The target is a thioredoxin-dependent peroxiredoxin, a peroxide-reducing enzyme, from Tremellomycetes fungi. Its site is built largely from loops, with exposed hydrophobic side chains bordered by charged ones.

Target sequence: MTHPLIGKPAPQLELPSVPDGGPYKLPIGEKPIALFFFPKAGSKGCTMEACSFRDAQNENVTFKRHPGLTVVGISSDSTEKQQIFADQHSLPYPLISDVDSKAREAYQVDKAFLGLSQGRSTFFIDSKGTIKGVCDKMLDYSAHVKFVEKMLIEIE

Starting minibinder, 67 residues: QTESERYDEAEEQLTKLALIVKERVPPEKRAKAVDELMDYYAEKMHNGEVVDISDGLDIIDKWAKDQ

Modelled complex:
Amino acid sequence: MTHPLIGKPAPQLELPSVPDGGPYKLPIGEKPIALFFFPKAGSKGCTMEACSFRDAQNENVTFKRHPGLTVVGISSDSTEKQQIFADQHSLPYPLISDVDSKAREAYQVDKAFLGLSQGRSTFFIDSKGTIKGVCDKMLDYSAHVKFVEKMLIEIE
Amino acid sequence: QTESERYDEAEEQLTKLALIVKERVPPEKRAKAVDELMDYYAEKMHNGEVVDISDGLDIIDKWAKDQ
């Protein structure tokens, strides 16, 4: 089933974040954005996914052709837990703290495994602020980086 | 069988295991049980290993018994 927001304007977010500690406003309509929702800071899968985005920014040829791409992670963890997670893995991009699930509701990120797990979804938002695609793979965390790579190629 | 199909099958299997978690694991432990199942499945899939549903059932049995 196609995500209902594909082809639609991305919902604006202004939520607490790290490393700044204060509100982070997504640069919707200014830059392409890879916004990845992850279930829980510090889990094995979330760590591997977050590190794969870090490594792609440093090493992936397609990412490097798009230096304006903004990568942003988001979960329901507190800013304190997000900062620990970012420090432990040297994450070079902001992490948004969505403790009240307002961003998950706005982006319609459904729970997985019969409601027992938060969803893992990556949205690609083009520089005009349109959601161009969504990746919903719960176990294949490398698929999210590959998805963003594909989206970047498509906007060239 | 493609890598994408392997992961889809694993997610479908984990959804079936989530039904058993709801039946057998106390409500306050269910999210932790699924977290452990997810980590197990993701690690096996990342390593290219075969995922056996009996391993998932063993994890559920652990959470259903006590701690």

Binder helices 1 and 2 cover the target's hydrophobic F113, L114, L116 and L139, with target K44, K137 and D140 alongside. All structures and binding effects here are model predictions, and experiments might show otherwise. Each mutant of the binder is compared with the parent sequence, the best design so far.

We begin with Y7->A/A31->K/M45->L. On helix 1, Y7 rests against target L139 and D140; on helix 2, A31 grazes target L116 and M45 has no lasting contact. With these mutations introduced, predicted affinity rises, and the mutant becomes the parent sequence. A7 keeps only target D140, L45 reaches target L139, and K31 lies on target L116, although near the target's like-charged K111. Leucine may take over the tyrosine's hydrophobic role, but no mutation can be credited alone.

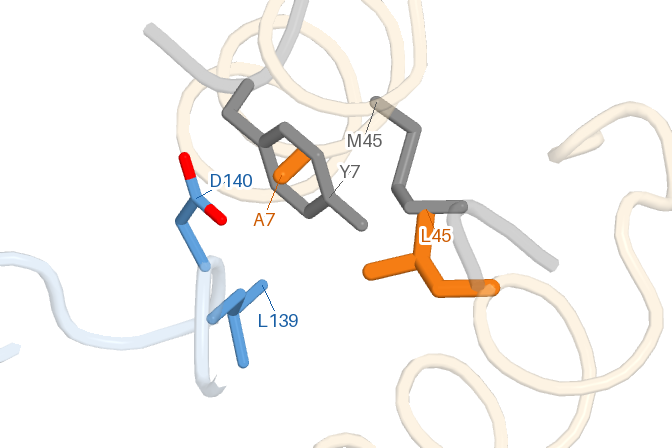
Y7->A and M45->L beside target L139 and D140, with old side chains gray, new ones orange and target residues blue. These views use one predicted model apiece and draw its polar contacts as dashes; the text goes by what most predictions agree on, which may be fewer bonds.

In A7->M/D39->H, the alanine starts against target D140, and the aspartate hydrogen-bonds to the backbone of target K44. The pair seems to diminish predicted affinity greatly. M7 retains its contact, but H39 loses the hydrogen bond, and binder D35 loses its salt bridge to target K40. Removing an acid beside these lysines is a plausible cause.

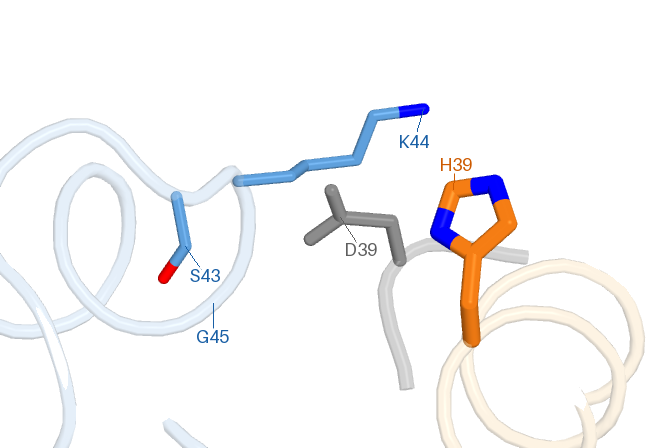
D39->H beside target S43, K44 and G45.

E3->Y/L45->W replaces a glutamate that brushes target S142 and K146, and the leucine on target L139. Our calculations indicate that this disfavors complex formation. Y3 only skims target D140, and W45 finds no stable partner, suggesting that the indole fits poorly where leucine sat.

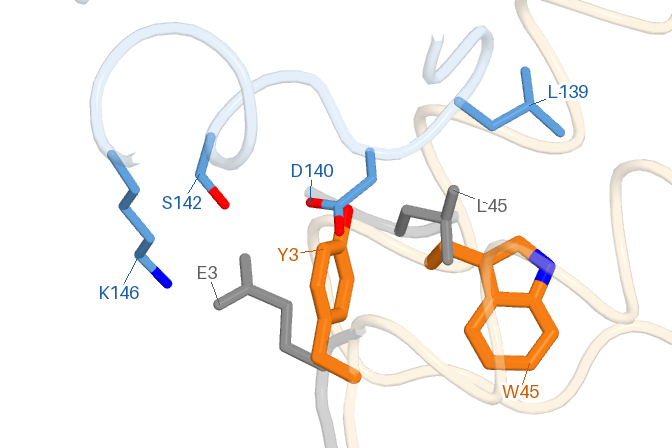
L45->W and E3->Y with target L139, D140, S142 and K146.

Next is E11->K/A18->V/L45->Y. E11 hydrogen-bonds to the backbone of target M138, A18 sits against target F113 and L114, and L45 meets target L139. If these mutations are engineered in, the target is expected to find the binder a looser partner. V18 keeps its neighbors and Y45 adds hydrogen bonds to target D140, Y141 and S142, but K11 loses the backbone bond and binder D8 its salt bridge to target K137. Those losses may outweigh the tyrosine's gains.

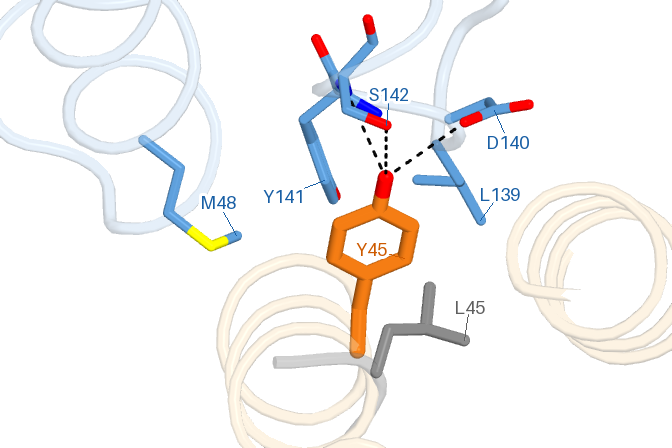
L45->Y among target M48, L139, D140, Y141 and S142.

E3->Q/A42->S/E43->Q alters the peripheral E3, an alanine nestled against target K44, M48 and Y141, and a glutamate salt-bridged to target K44. Against the parent sequence, its computed binding is judged about equivalent. Q3 has no regular contact, S42 touches the target only lightly, and Q43 still leans on the lysine, so that salt bridge may be dispensable.

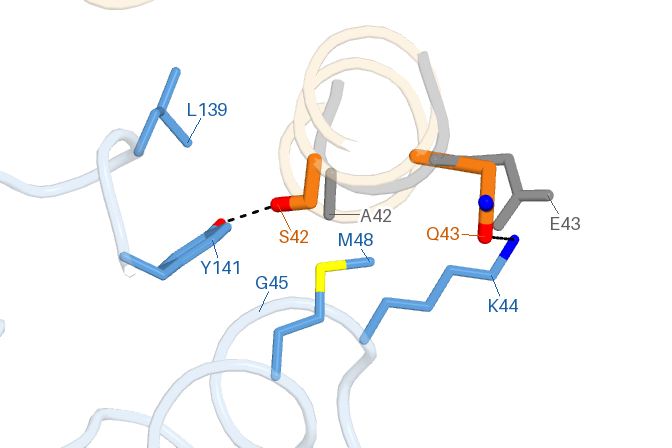
A42->S and E43->Q with target K44, G45, M48, L139 and Y141.

A18->F/A42->E enlarges two alanines, the first facing target F113 and L114, the second target K44, M48 and Y141. With both introduced, predicted affinity falls sharply. F18 meets target F113 and L116, E42 hydrogen-bonds to target Y141, and binder K22 and R30 lose their packing against target L114 and L116, respectively. The extra bulk probably keeps the helices from seating closely.

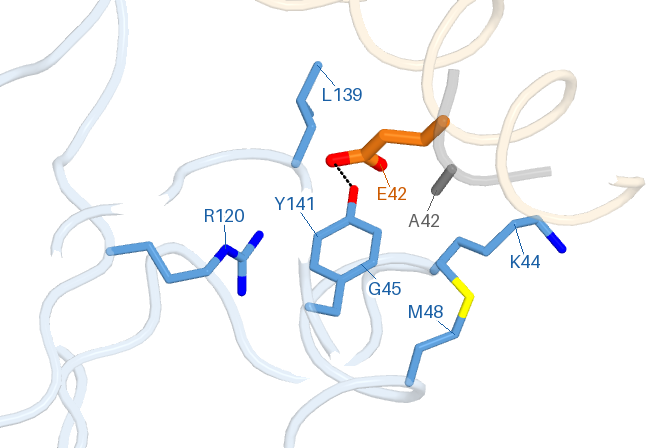
A42->E near target K44, M48, R120 and Y141.

R30->Q/H46->G changes both ends of helix 2, where R30 lies on target L116 and H46 on target M48. The pair seems to enhance modelled affinity, and this mutant is now the parent sequence. Q30 keeps the leucine contact, while G46 scarcely reaches the methionine. The contacts do not explain the gain.

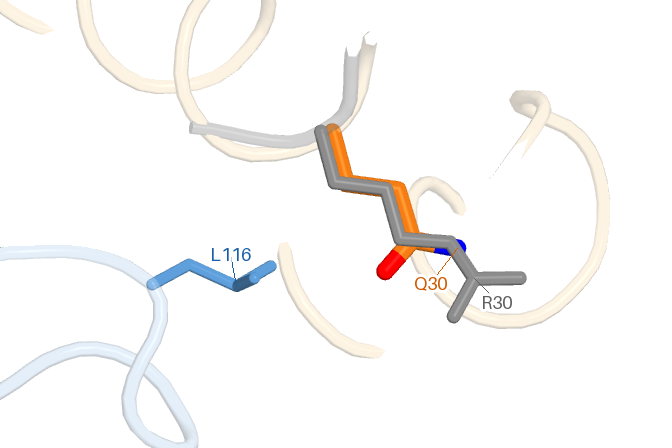
R30->Q beside target L116.

E43->D/D66->K shortens the acid paired with target K44 and reverses a loop charge that has no regular target contact. Our calculations indicate a roughly neutral effect on complex formation. D43 keeps the salt bridge and K66 stays unengaged, so the shorter acid apparently reaches far enough.

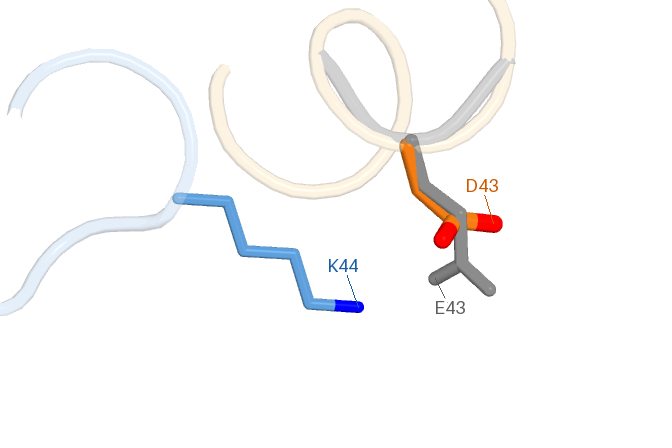
E43->D beside target K44.

In L19->R/D58->A, the leucine touches target L114, while D58 on helix 3 lies outside the interface. With these built in, the target should find the binder an essentially unchanged partner, by prediction. R19 holds the same contact, probably through its aliphatic stem, and A58 makes none.

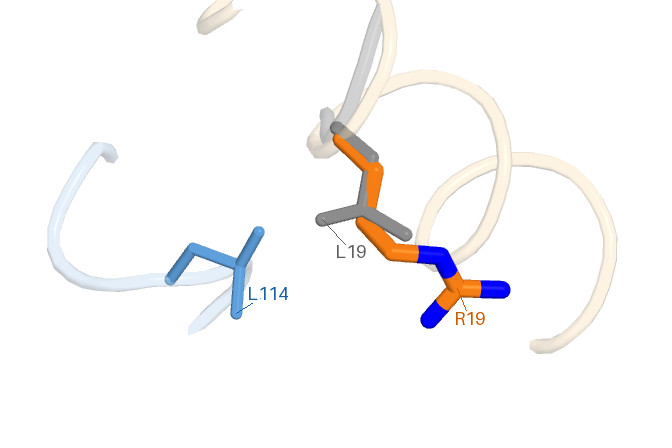
L19->R beside target L114.

L14->M/L19->R/R24->Q changes the helix 1 leucines on target F113 and L114, plus an arginine with no consistent target partner. Its predicted binding is judged comparable to that of the parent sequence. M14 and R19 preserve the old contacts, and M14 also reaches target L139. Flexible methionine appears to be an adequate substitute.

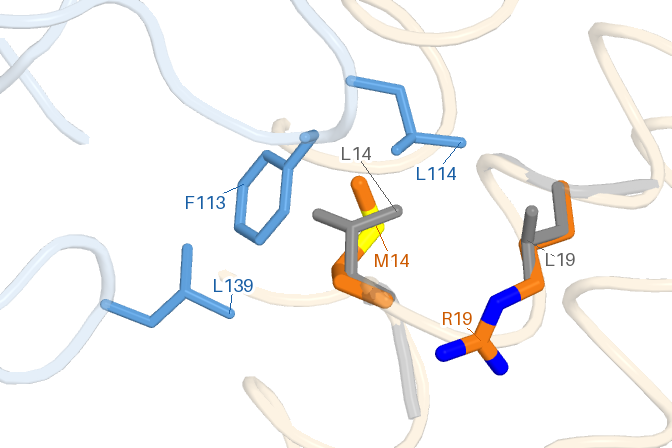
L14->M and L19->R with target F113, L114 and L139.

Consider E3->D/S4->Y/D35->N. E3 skims target S142 and K146, S4 hydrogen-bonds to target D140, and D35 forms a salt bridge with target K40. With these mutations introduced, predicted affinity drops steeply. The binder can no longer be placed reliably, so there are no new contacts to read. Disturbing two polar links at once may be responsible.

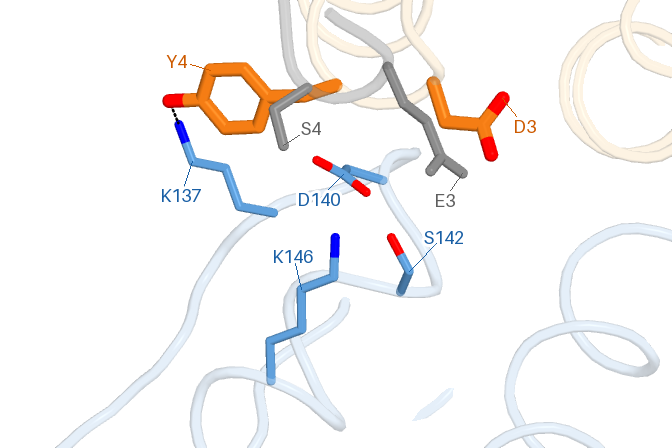
S4->Y and E3->D with target K137, D140, S142 and K146.

S4->K/L14->I/L45->Y replaces the serine bonded to target D140, the leucine on target F113, and L45, which now only grazes target L139 and Y141. The combination seems to diminish computed affinity severely. I14 contacts target F113 and L139, and Y45 target D140, but K4 gives up the hydrogen bond and sits near target K137. Repulsion between the lysines may contribute.

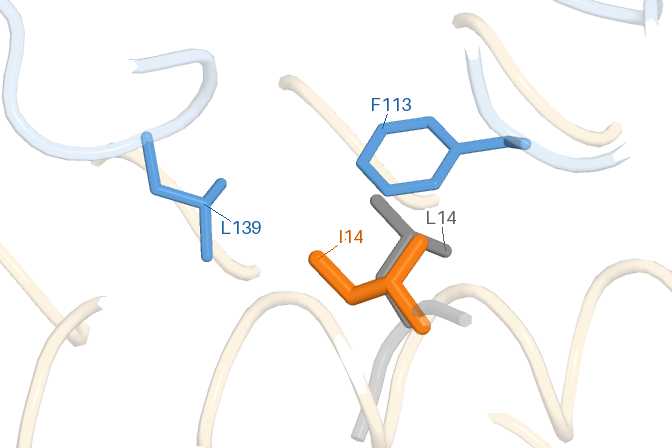
L14->I beside target F113 and L139.

L14->M/L19->R revisits the leucines on target F113 and L114, leaving binder R24 alone. Our calculations indicate little effect on complex formation. Both contacts persist and M14 again adds target L139, apparently without benefit.

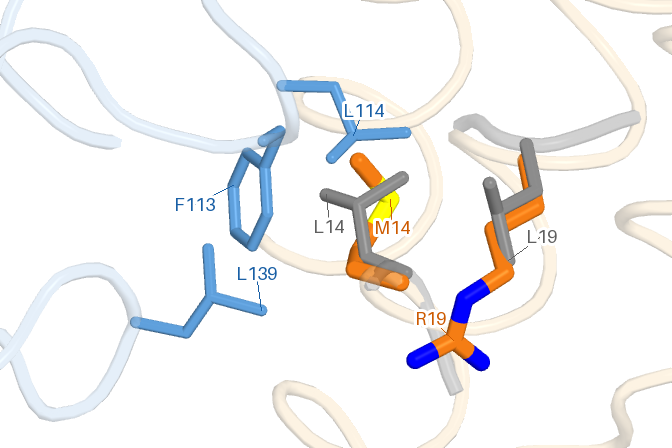
L14->M and L19->R against target F113, L114 and L139.

In T15->A/A18->D, the threonine brushes target F113, and the alanine sits against target F113 and L114. If the pair is engineered in, the target is predicted to find the binder a much looser partner. A15 has no lasting contact, D18 keeps the same neighbors, and binder V21 leaves target L116. The likely cost is stripping water from a carboxylate against a nonpolar surface.

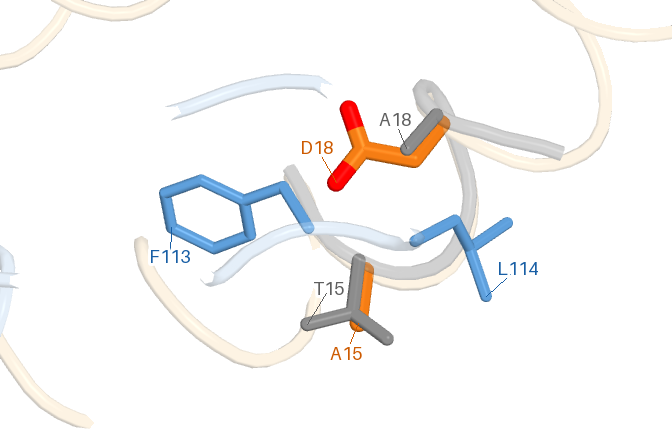
A18->D and T15->A with target F113 and L114.

A7->S/L14->Y/G46->I alters residues that touch target D140, F113 and, faintly, M48, respectively. Against the parent sequence, its modelled binding is judged far worse. S7 hydrogen-bonds to target K137 and D140, Y14 adds target L139, and I46 settles on target M48, while binder S4 loses its bond to target D140. The larger side chains may shift the helices, but the contacts give no clear explanation.

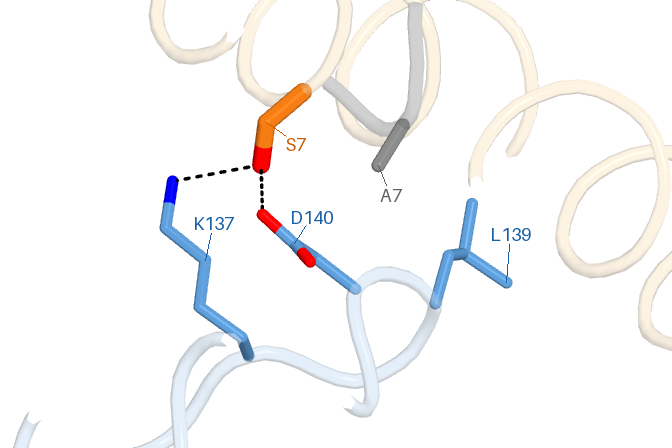
A7->S near target K137, L139 and D140.

E43->D/V51->P changes the salt-bridge partner of target K44 and a loop valine outside the interface. With both introduced, predicted affinity holds about steady. D43 retains the bridge and P51 stays unengaged, suggesting that the loop accommodates proline.

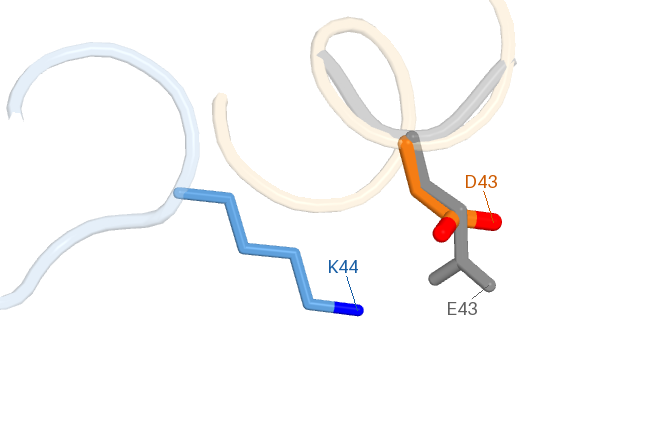
E43->D with target K44.

E23->A/E43->D changes that same partner of target K44, along with a helix 1 glutamate lacking regular target contact. This seems to leave predicted affinity intact. The bridge survives and A23 gains no contact, so either acid appears to serve at position 43.

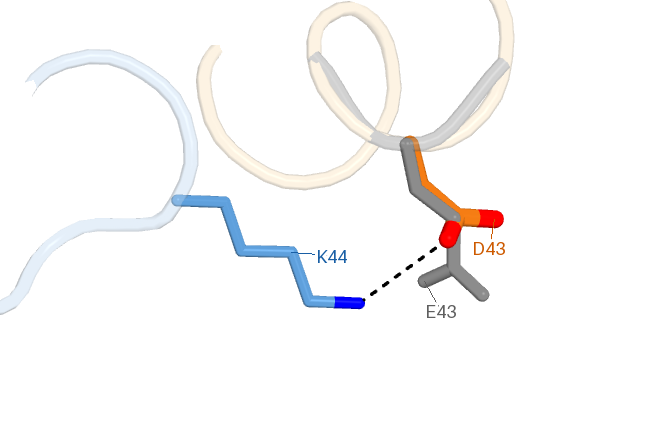
E43->D next to target K44.

A7->V/A18->D/L19->H replaces the alanine on target D140, the alanine on target F113 and L114, and the leucine on target L114. Our calculations indicate that this strongly disfavors complex formation. No dependable arrangement of the complex emerges. D18 is a reasonable suspect, since both mutants carrying it fare badly, although it is never tested alone.

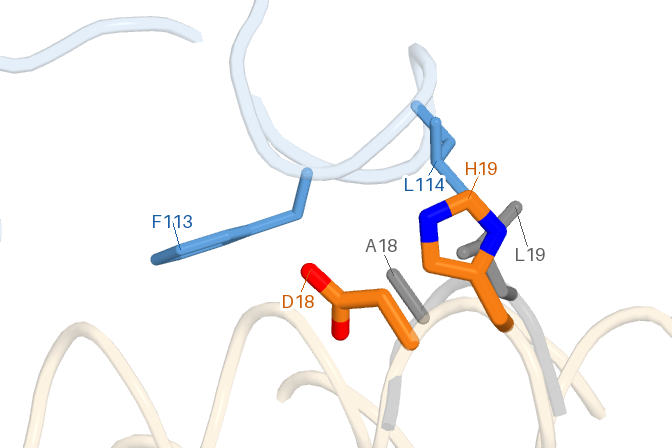
A18->D and L19->H with target F113 and L114.

The best design overall carries Y7->A/R30->Q/A31->K/M45->L/H46->G. It is predicted to bind better than the starting design, and its interface is modelled with confidence.

Final sequence: QTESERADEAEEQLTKLALIVKERVPPEKQKKAVDELMDYYAEKLGNGEVVDISDGLDIIDKWAKDQ

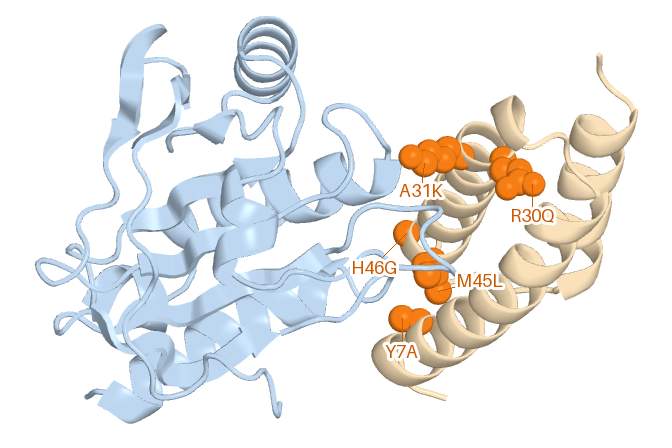
The final complex, with the target pale blue, the binder pale orange and side chains that differ from the start as orange spheres.

The predictions favor a binder that covers target F113, L114 and L116 with nonpolar surface, supplied by L14, A18, L19, V21, V34 and M38 and by the stems of K22, Q30 and K31. Polar links surround this patch. Binder E11, K22 and D39 hydrogen-bond to the target backbone at M138, L114 and K44, respectively, S4 bonds to target D140, and D8, D35 and E43 pair with target K137, K40 and K44.

Because mutations come in groups, preferences at single positions remain inferences. The predictions favor small residues at binder positions 7, 18, 42 and 46, and leucine over an aromatic ring at 45. They tolerate methionine at 14, arginine at 19, serine at 42, and aspartate or glutamine at 43. They argue against charge or bulk at 18 and 42, lysine at 4 or 11, and giving up the acids at 35 and 39.